# Substitutions in a minibinder against a bacterial four helix bundle protein

The binder covered a largely helical surface of its target, a bacterial four helix bundle protein. This surface combined aliphatic and aromatic side chains with a pair of arginines. All structures and binding outcomes described here came from computation, and none from experiment.

Target sequence: MVKVGSYEKIKAWQKAHLLALEVYLATRTFPKEEVFGLTSQLRRAAISIPTNIVEGYARQNQKVFGTFLDTAYASLVEVKYLLQFSFEIGYLGKSDFTRLESLADEVGKVLWVYMKEVKSDSRKQKAESP

Starting binder sequence (68 residues): MLSKTQQKTVKLVGRIFALLDVAEENGDAELAMMLDDYLYRLLLVKDDASFEKVKADFERDYEEHMRQ

Modelled complex:
């Protein structure tokens, strides 16, 4: 039986994975002085989104899974901030910023829906316990 | 569906994050750039064969770097 949220977790991961790839590609032109700074912070935050989805899913516990999704969402918020910052200091051009911001917004929408479904499913599993 | 290959990838990503912290602490920009490249290569992994190749390449390059 397919668990509640199966389709949405695949979609959320796919969108988060694409965002991470696009962040890596866009940050290749960042100054080398940022290798320990903005480049590292933005890349780590971006890749943490899909990796937290995978790790939470592997735990096979809906309450624990919800915790990992909260962490993924916090990483997304950090990505959005660092993208804006990168644009403001001139590291990202307008076209790249607009595209990445749009991808991040889409990840947020899909992830938020998925987080709500996982939390609802967790309450249902709890109610089914004797 | 999230695969066994994806789970292996996540574990290696976690290890590389820890190594990035060490590279930053030591000011080792060359290691940091190598680690970032391997994170990107891990994002491109599609199956177990491609994962194992990236892992083997990483282990070899990392050990060689640490000998210098």
């Amino acid at each position: 039986m397919v668990k509640v949220g199966s389709y949405e977790k695949i979609k959320a991961w796919q969108k988060a994975h694409l965002l991470a790839l696009e962040v890596y590609l866009a940050t290749r032109t960042f100054p080398k002085e940022e290798v320990f700074g903005l480049t590292s912070q933005l890349r780590r935050a971006a890749i943490s989104i899909p990796t937290n989805i995978v790790e939470g899913y592997a735990r096979q516990n809906q309450k624990v899974f919800g915790t990992f999704l909260d962490t993924a969402y916090a990483s997304l918020v950090e990505v959005k901030y660092l993208l804006q910052f990168s644009f403001e200091i001139g590291y990202l051009g307008k076209s790249d910023f607009t595209r990445l911001e749009s991808l991040a917004d889409e990840v947020g929408k899909v992830l938020w829906v998925y987080m709500k479904e996982v939390k609802s499913d967790s309450r249902k599993q709890k109610a089914e316990s004797p | 569906m999230l695969s066994k290959t994806q789970q292996k990838t996540v574990k290696l990503v976690g290890r590389i994050f820890a190594l990035l912290d060490v590279a930053e602490e030591n000011g080792d920009a060359e290691l940091a750039m190598m680690l970032d490249d391997y994170l990107y290569r891990l994002l491109l992994v599609k199956d177990d064969a491609s994962f194992e190749k990236v892992k083997a390449d990483f282990e070899r390059d990392y050990e060689e770097h640490m000998r210098q």

The binder's first helix initially lay along target R44, I47, T51, V54 and A58, while its second reached H17, A20, L21, Y24, L25, F36 and R43. Each variant was built from the running best and compared with it.

## 1. Binder positions 6, 24 and 28

The variant combining Q to M at position 6, E to D at position 24 and D to N at position 28 was predicted to be strongly affinity-reducing and was dropped. Binder Q6 had rested against target V54, and binder E24 against target F36, which binder D28 only grazed. No reliable bound arrangement emerged, leaving the cause unresolved.

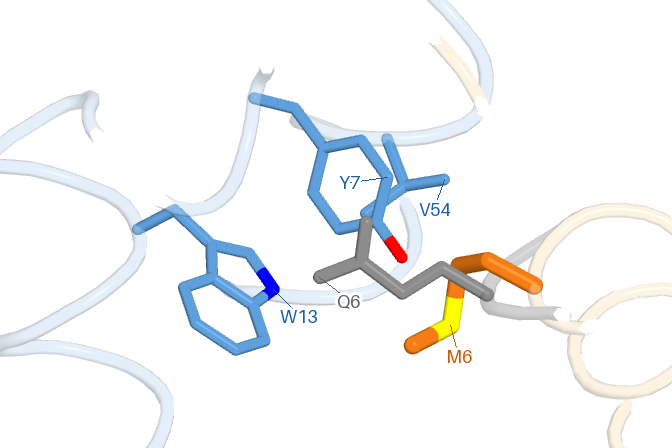
Q to M at binder position 6, with the old side chain in gray, the new one in orange and target Y7, W13 and V54 in blue. Each close-up shows one of several predicted models, with close polar atoms joined by dashes; the text goes by what most predictions agree on, which may be fewer bonds.

## 2. Binder positions 17, 27 and 40

With F to I at position 17, G to K at position 27 and Y to R at position 40, the variant performed far worse in prediction and was discarded. Binder F17 had contacted target R44 and I47, and binder Y40 had covered target L21, Y24 and L25. The variant could not be placed confidently. Losing both rings, and putting a charge on a hydrophobic patch, may have contributed.

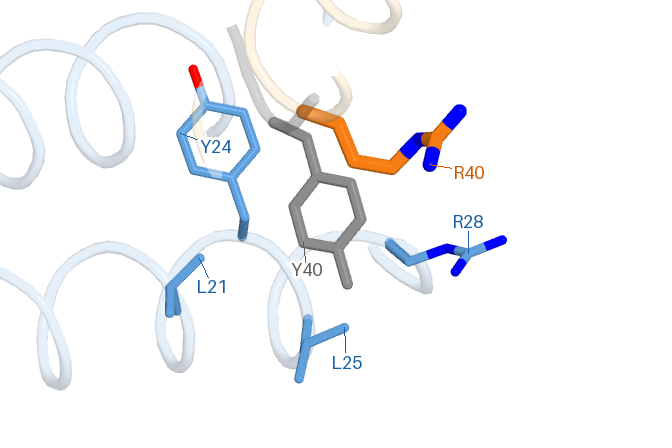
Y to R at binder position 40, with target L21, Y24, L25 and R28.

## 3. Binder positions 7 and 40

With Q to L at position 7 and Y to F at position 40, the binder was expected to bind about as before, and neither was kept. Binder L7 only brushed target V54 and A58, whereas glutamine had packed against A58. Phenylalanine retained the tyrosine's contacts with target L21, Y24 and L25, suggesting that the hydroxyl was dispensable.

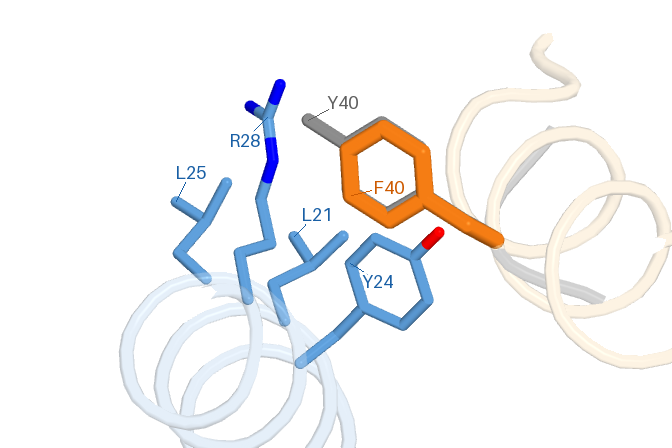
Y to F at binder position 40, with target L21, Y24, L25 and R28.

## 4. Binder positions 3, 7 and 32

After S to D at position 3, Q to L at position 7 and A to M at position 32, the predicted grip was tighter, and this variant became the running best. Binder position 3 still lacked a stable contact, and position 7 still met target A58. Methionine reached target V35 as well as F36, where alanine had met only F36. This wider nonpolar contact may have helped, although it was not tested alone.

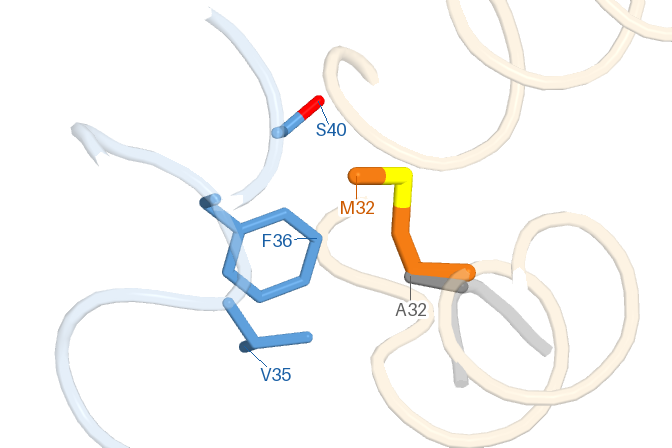
A to M at binder position 32, with target V35, F36 and S40.

## 5. Binder positions 2 and 40

Against the running best, L to F at position 2 with Y to T at position 40 likely lost heavily on predicted binding and was rejected. Binder L2 had contacted target W13, V54 and Y57, and binder Y40 target Y24 and L25. The new complex was too uncertain to interpret, though a small, polar threonine would probably cover less of the patch than a ring.

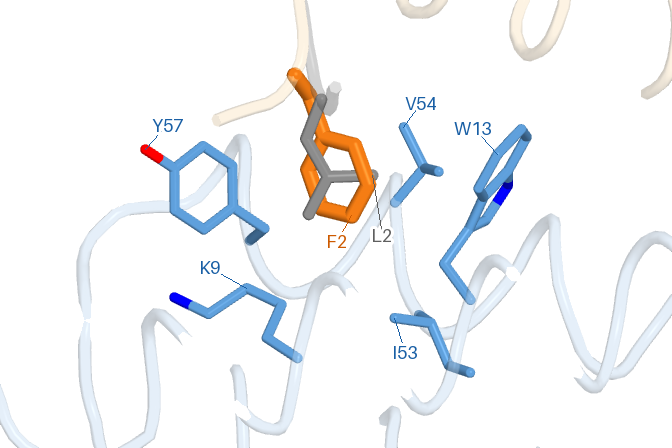
L to F at binder position 2, with target K9, W13, I53, V54 and Y57.

## 6. Binder position 36

Following D to Q at position 36, the complex showed improved predicted binding, and the substitution was carried forward. Aspartate had formed a salt bridge with target R43. Glutamine instead hydrogen-bonded to target S40 and, through its own backbone, to Y24, while binder L2 and Q6 lost contact with target W13. A longer, neutral amide that both donates and accepts hydrogen bonds apparently suited this site better than a short acid.

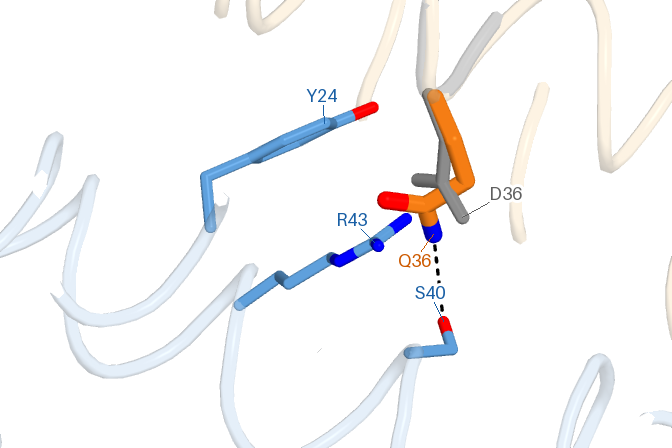
D to Q at binder position 36, with target Y24, S40 and R43.

## 7. Binder positions 9 and 50

The variant with T to I at position 9 and S to Q at position 50 was predicted to enhance affinity and became the running best. Neither position touched the target consistently, before or after. Binder Q6 regained target W13, but direct contacts of the substituted residues did not explain the gain.

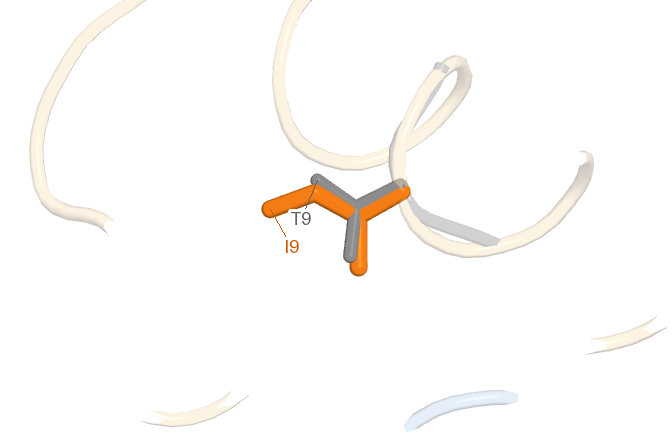
T to I at binder position 9, with no target residue near enough to be drawn.

## 8. Binder positions 2, 20 and 40

With L to D at position 2, L to M at position 20 and Y to F at position 40, the variant outperformed the running best in prediction and replaced it. Binder position 2 gave up target W13, V54 and Y57, and binder Q6 also left W13. Contacts at positions 20 and 40 were unchanged.

The backbone of binder M1, however, now hydrogen-bonded to target E8 and to the backbones of target K3 and G5. In this design binder D3 also bonded to the side chain and backbone of target S6. A rearranged N-terminus may therefore have outweighed the lost hydrophobic packing.

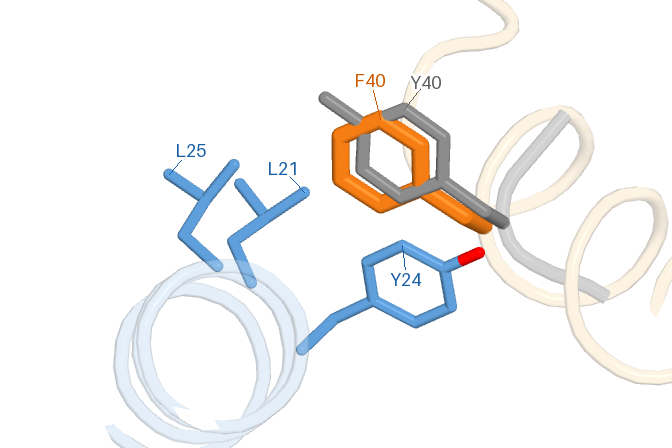
Y to F at binder position 40, with target L21, Y24 and L25.

## 9. Binder positions 3 and 36

With D to Y at position 3 and Q to D at position 36, the binder was expected to bind far less avidly, so neither was kept. Tyrosine contacted target Y7, Y57 and A58 but lacked the bonds to S6, and binder M1 released target K3 and G5. Binder Q36, by now bonded to target R43 and the V35 backbone and packed against S40, gave way to a lone salt bridge with R43. Either loss could have mattered.

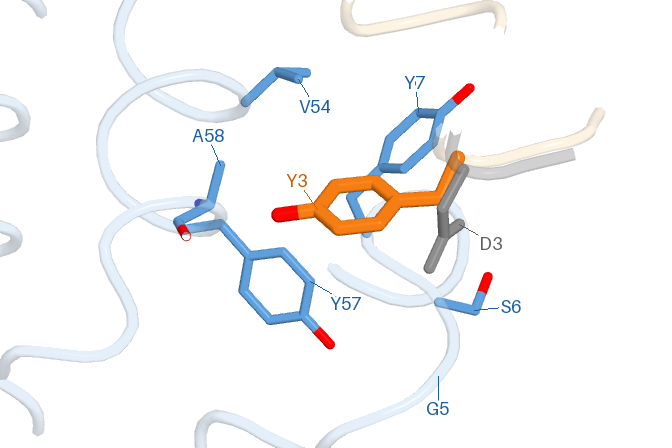
D to Y at binder position 3, with target S6, Y7, Y57 and A58 among the residues drawn.

## 10. Binder positions 3, 6 and 40

After D to S at position 3, Q to R at position 6 and F to Y at position 40, the modelled grip was looser, and the variant was set aside. Arginine added a hydrogen bond to target Y7, and position 40 kept its contacts. Serine only skimmed target S6 and Y7, and binder M1 again released target K3 and G5, suggesting that D3 helped to hold the N-terminus in place.

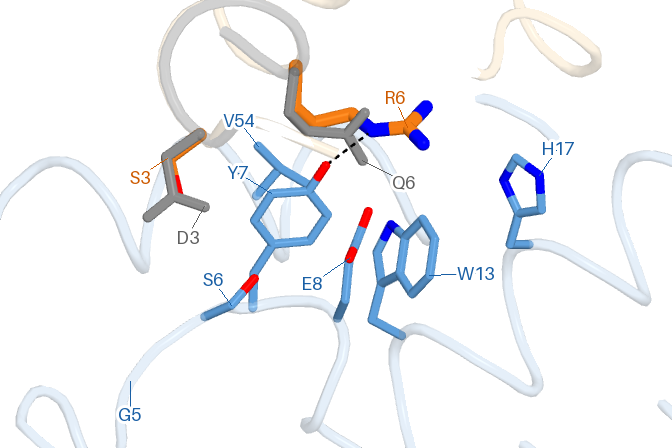
Q to R at binder position 6 and D to S at position 3, with target S6, Y7 and V54 among the residues drawn.

## 11. Binder positions 3, 36 and 37

The combination of D to S at position 3, Q to D at position 36 and D to A at position 37 likely lost by a wide margin on predicted binding and was dropped. The N-terminal bonds to target K3, G5 and S6 disappeared, and position 36 reverted to its salt bridge with target R43. Alanine could not replace the hydrogen bond from binder D37 to target Y24. These polar losses may have added up.

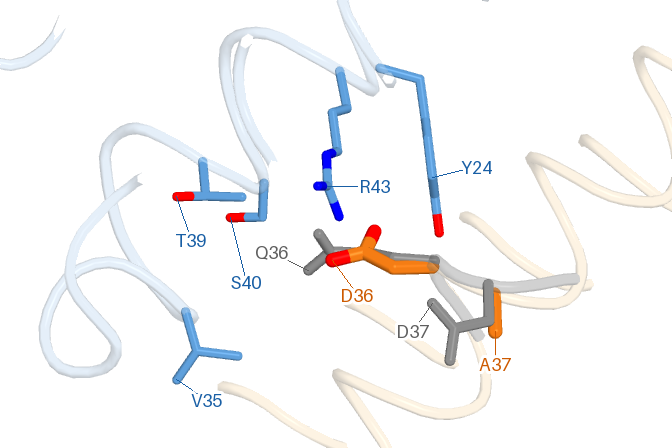
Q to D at binder position 36 and A in place of D at position 37, with target Y24, V35, T39, S40 and R43.

## 12. Binder positions 13 and 32

Following V to T at position 13 and M to Y at position 32, the complex showed greatly impaired predicted binding, and both were discarded. Threonine largely lost the valine's packing against target T51. Tyrosine kept target V35 and F36 and added a hydrogen bond to S40, but binder D37 lost target Y24 and binder F40 lost target L21. Added polarity at position 13 or added bulk at 32 could have been responsible.

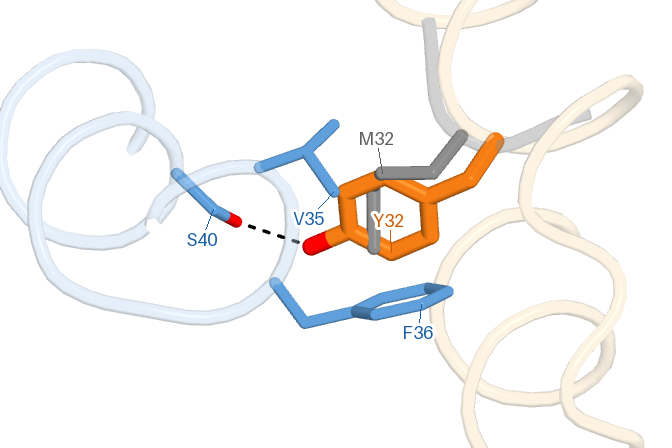
M to Y at binder position 32, with target V35, F36 and S40.

## 13. Binder positions 7 and 44

The variant with L to V at position 7 and L to W at position 44 was predicted to reduce affinity and was not retained. The shorter valine scarcely reached target Y7 and A58, against which leucine had packed. Tryptophan contacted target L21 as leucine had, while binder F40 lost that contact, possibly through crowding.

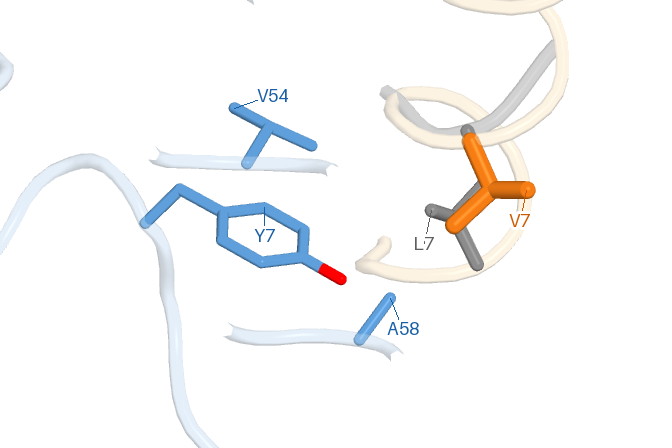
L to V at binder position 7, with target Y7, V54 and A58.

## 14. Binder positions 13, 17 and 32

With V to S at position 13, F to Q at position 17 and M to I at position 32, the variant performed far worse in prediction and was rejected. Serine lost target T51. Binder Q17 bonded through its backbone to target R44 but lacked the ring's packing on R44 and I47. Isoleucine preserved the contacts with target V35 and F36, while several N-terminal bonds were lost. Reduced nonpolar contact along the first helix was a plausible cause.

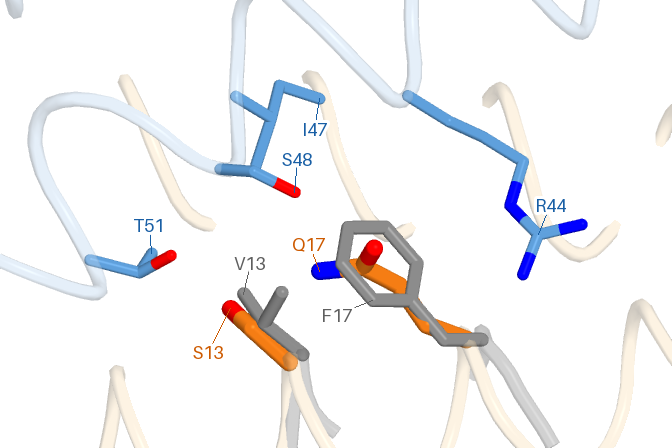
F to Q at binder position 17 and V to S at position 13, with target R44, I47, S48 and T51.

## 15. Binder position 24

With E to N at position 24, the binder was expected to bind much as before, and the running best stood. Asparagine lay against target F36 as glutamate had, suggesting that this contact needed no negative charge.

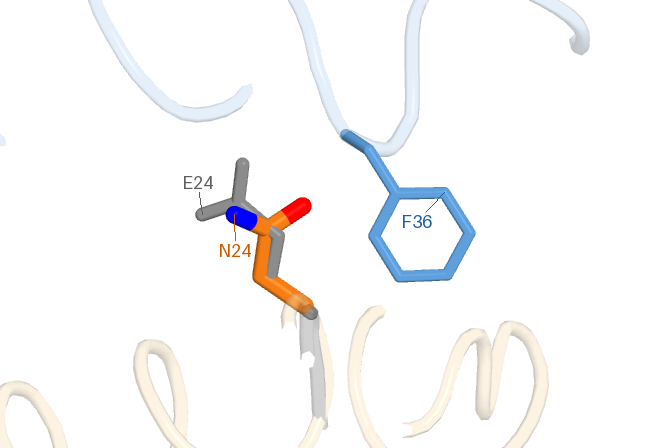
E to N at binder position 24, with target F36.

## 16. Binder position 24

After E to R at position 24, the computed grip was neither clearly tighter nor looser, and glutamate was retained. Arginine kept the packing against target F36 and added a hydrogen bond to its backbone, while binder M32 gained target S40. Neither these additions nor the charge reversal made an evident difference.

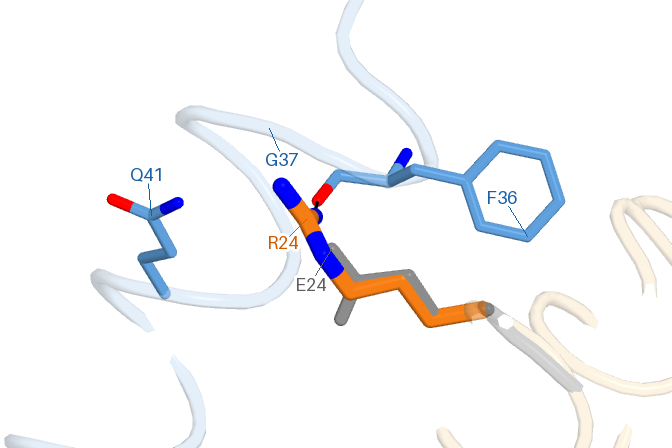
E to R at binder position 24, with target F36, G37 and Q41.

## 17. Binder positions 1, 17 and 36

Together, M to W at position 1, F to Y at position 17 and Q to L at position 36 likely lost badly on predicted binding and were dropped. Tryptophan packed against target E8 and W13, but the backbone bonds to K3 and G5 vanished. Tyrosine gained hydrogen bonds to target R44 and S48 while losing I47. Leucine touched target S40 and R43 without the glutamine's hydrogen bonds. The new contacts apparently did not compensate.

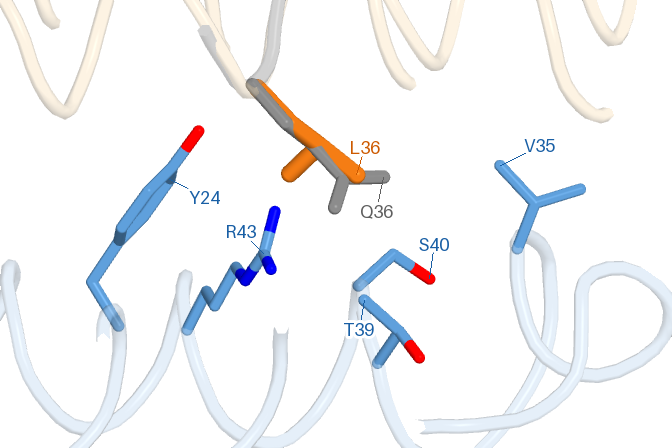
Q to L at binder position 36, with target Y24, V35, T39, S40 and R43.

## 18. Binder positions 17, 21 and 36

Following F to M at position 17, D to N at position 21 and Q to D at position 36, the complex showed impaired predicted binding, and none was kept. Methionine preserved packing against target R44 and I47. Asparagine reduced the salt bridge with R44 to a hydrogen bond, although binder E24 formed a replacement. Binder D36 engaged target R43 and Y24, while binder D37 lost Y24. The outcome fitted the earlier preference for glutamine at 36 without isolating it.

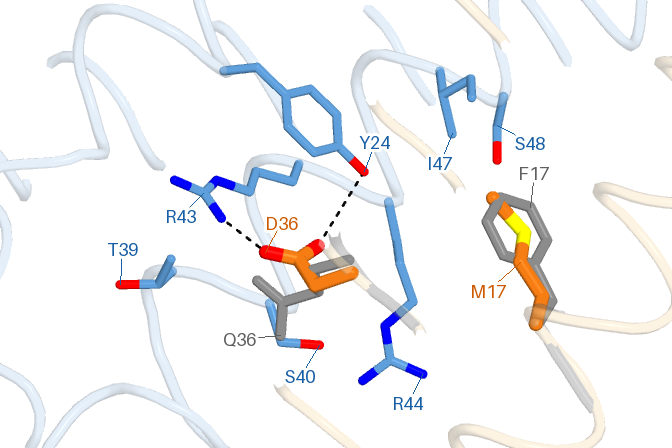
Q to D at binder position 36 and F to M at position 17, with target Y24, R43, R44 and I47 among the residues drawn.

## 19. Binder positions 33 and 36

The variant with M to R at position 33 and Q to L at position 36 was predicted to reduce affinity and was not adopted. Binder position 33 made only marginal contact with target V35 in either form. Leucine packed against target S40 and R43 but could not bond to R43 or the V35 backbone, and binder F40 lost target L21. The missing hydrogen bonds offered a plausible explanation.

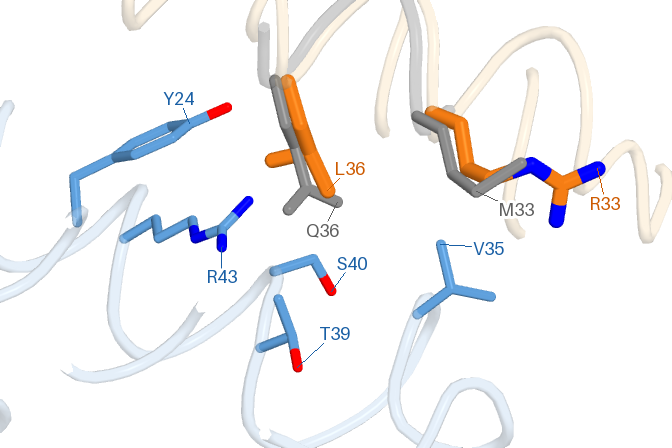
Q to L at binder position 36 and M to R at position 33, with target Y24, V35, T39, S40 and R43.

## The final design and the target's preferences

The best design overall was variant 8, which accumulated the substitutions of variants 4, 6, 7 and 8. Its interface was modelled with confidence, and its predicted binding far exceeded that of the starting design.

Final binder sequence: MDDKTQLKIVKLVGRIFALMDVAEENGDAELMMMLQDYLFRLLLVKDDAQFEKVKADFERDYEEHMRQ

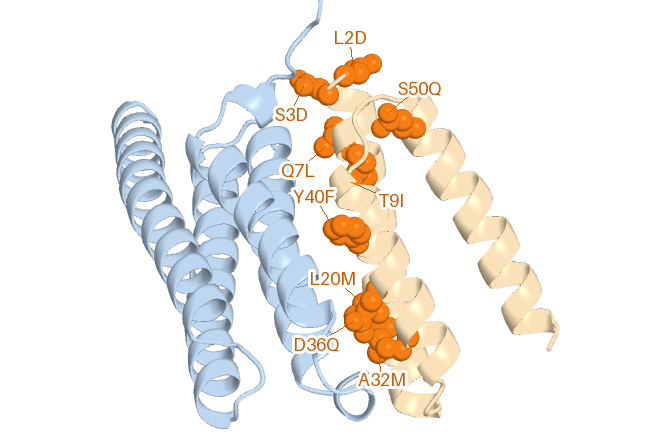
The final complex, with the target in pale blue, the binder in pale orange and side chains differing from the start as orange spheres.

The predictions favored a nonpolar center: binder V10 and V13 at target T51, binder F17 at target R44 and I47, and an aromatic residue at position 40 over target L21, Y24 and L25. Binder L39, L43 and L44 completed this center, with L43 spanning target H17, A20, L21 and I47. At the ends, the favored design placed L7 against target Y7 and A58, and M32 against target V35 and F36.

Among polar contacts, the clearest predicted preference was for glutamine over aspartate at binder position 36, beside target S40 and R43. The favored design also paired binder D3 with target S6, the binder M1 backbone with target K3, G5 and E8, binder D21 with target R44, and binder D37 with target Y24. Position 24 tolerated glutamate, asparagine or arginine.

Although the evidence came mostly from combined substitutions, the predictions argued against polar residues at binder position 13, arginine or threonine at 40, and leucine at 36. They also favored leaving D3 and F17 in place, even where a replacement offered new hydrogen bonds.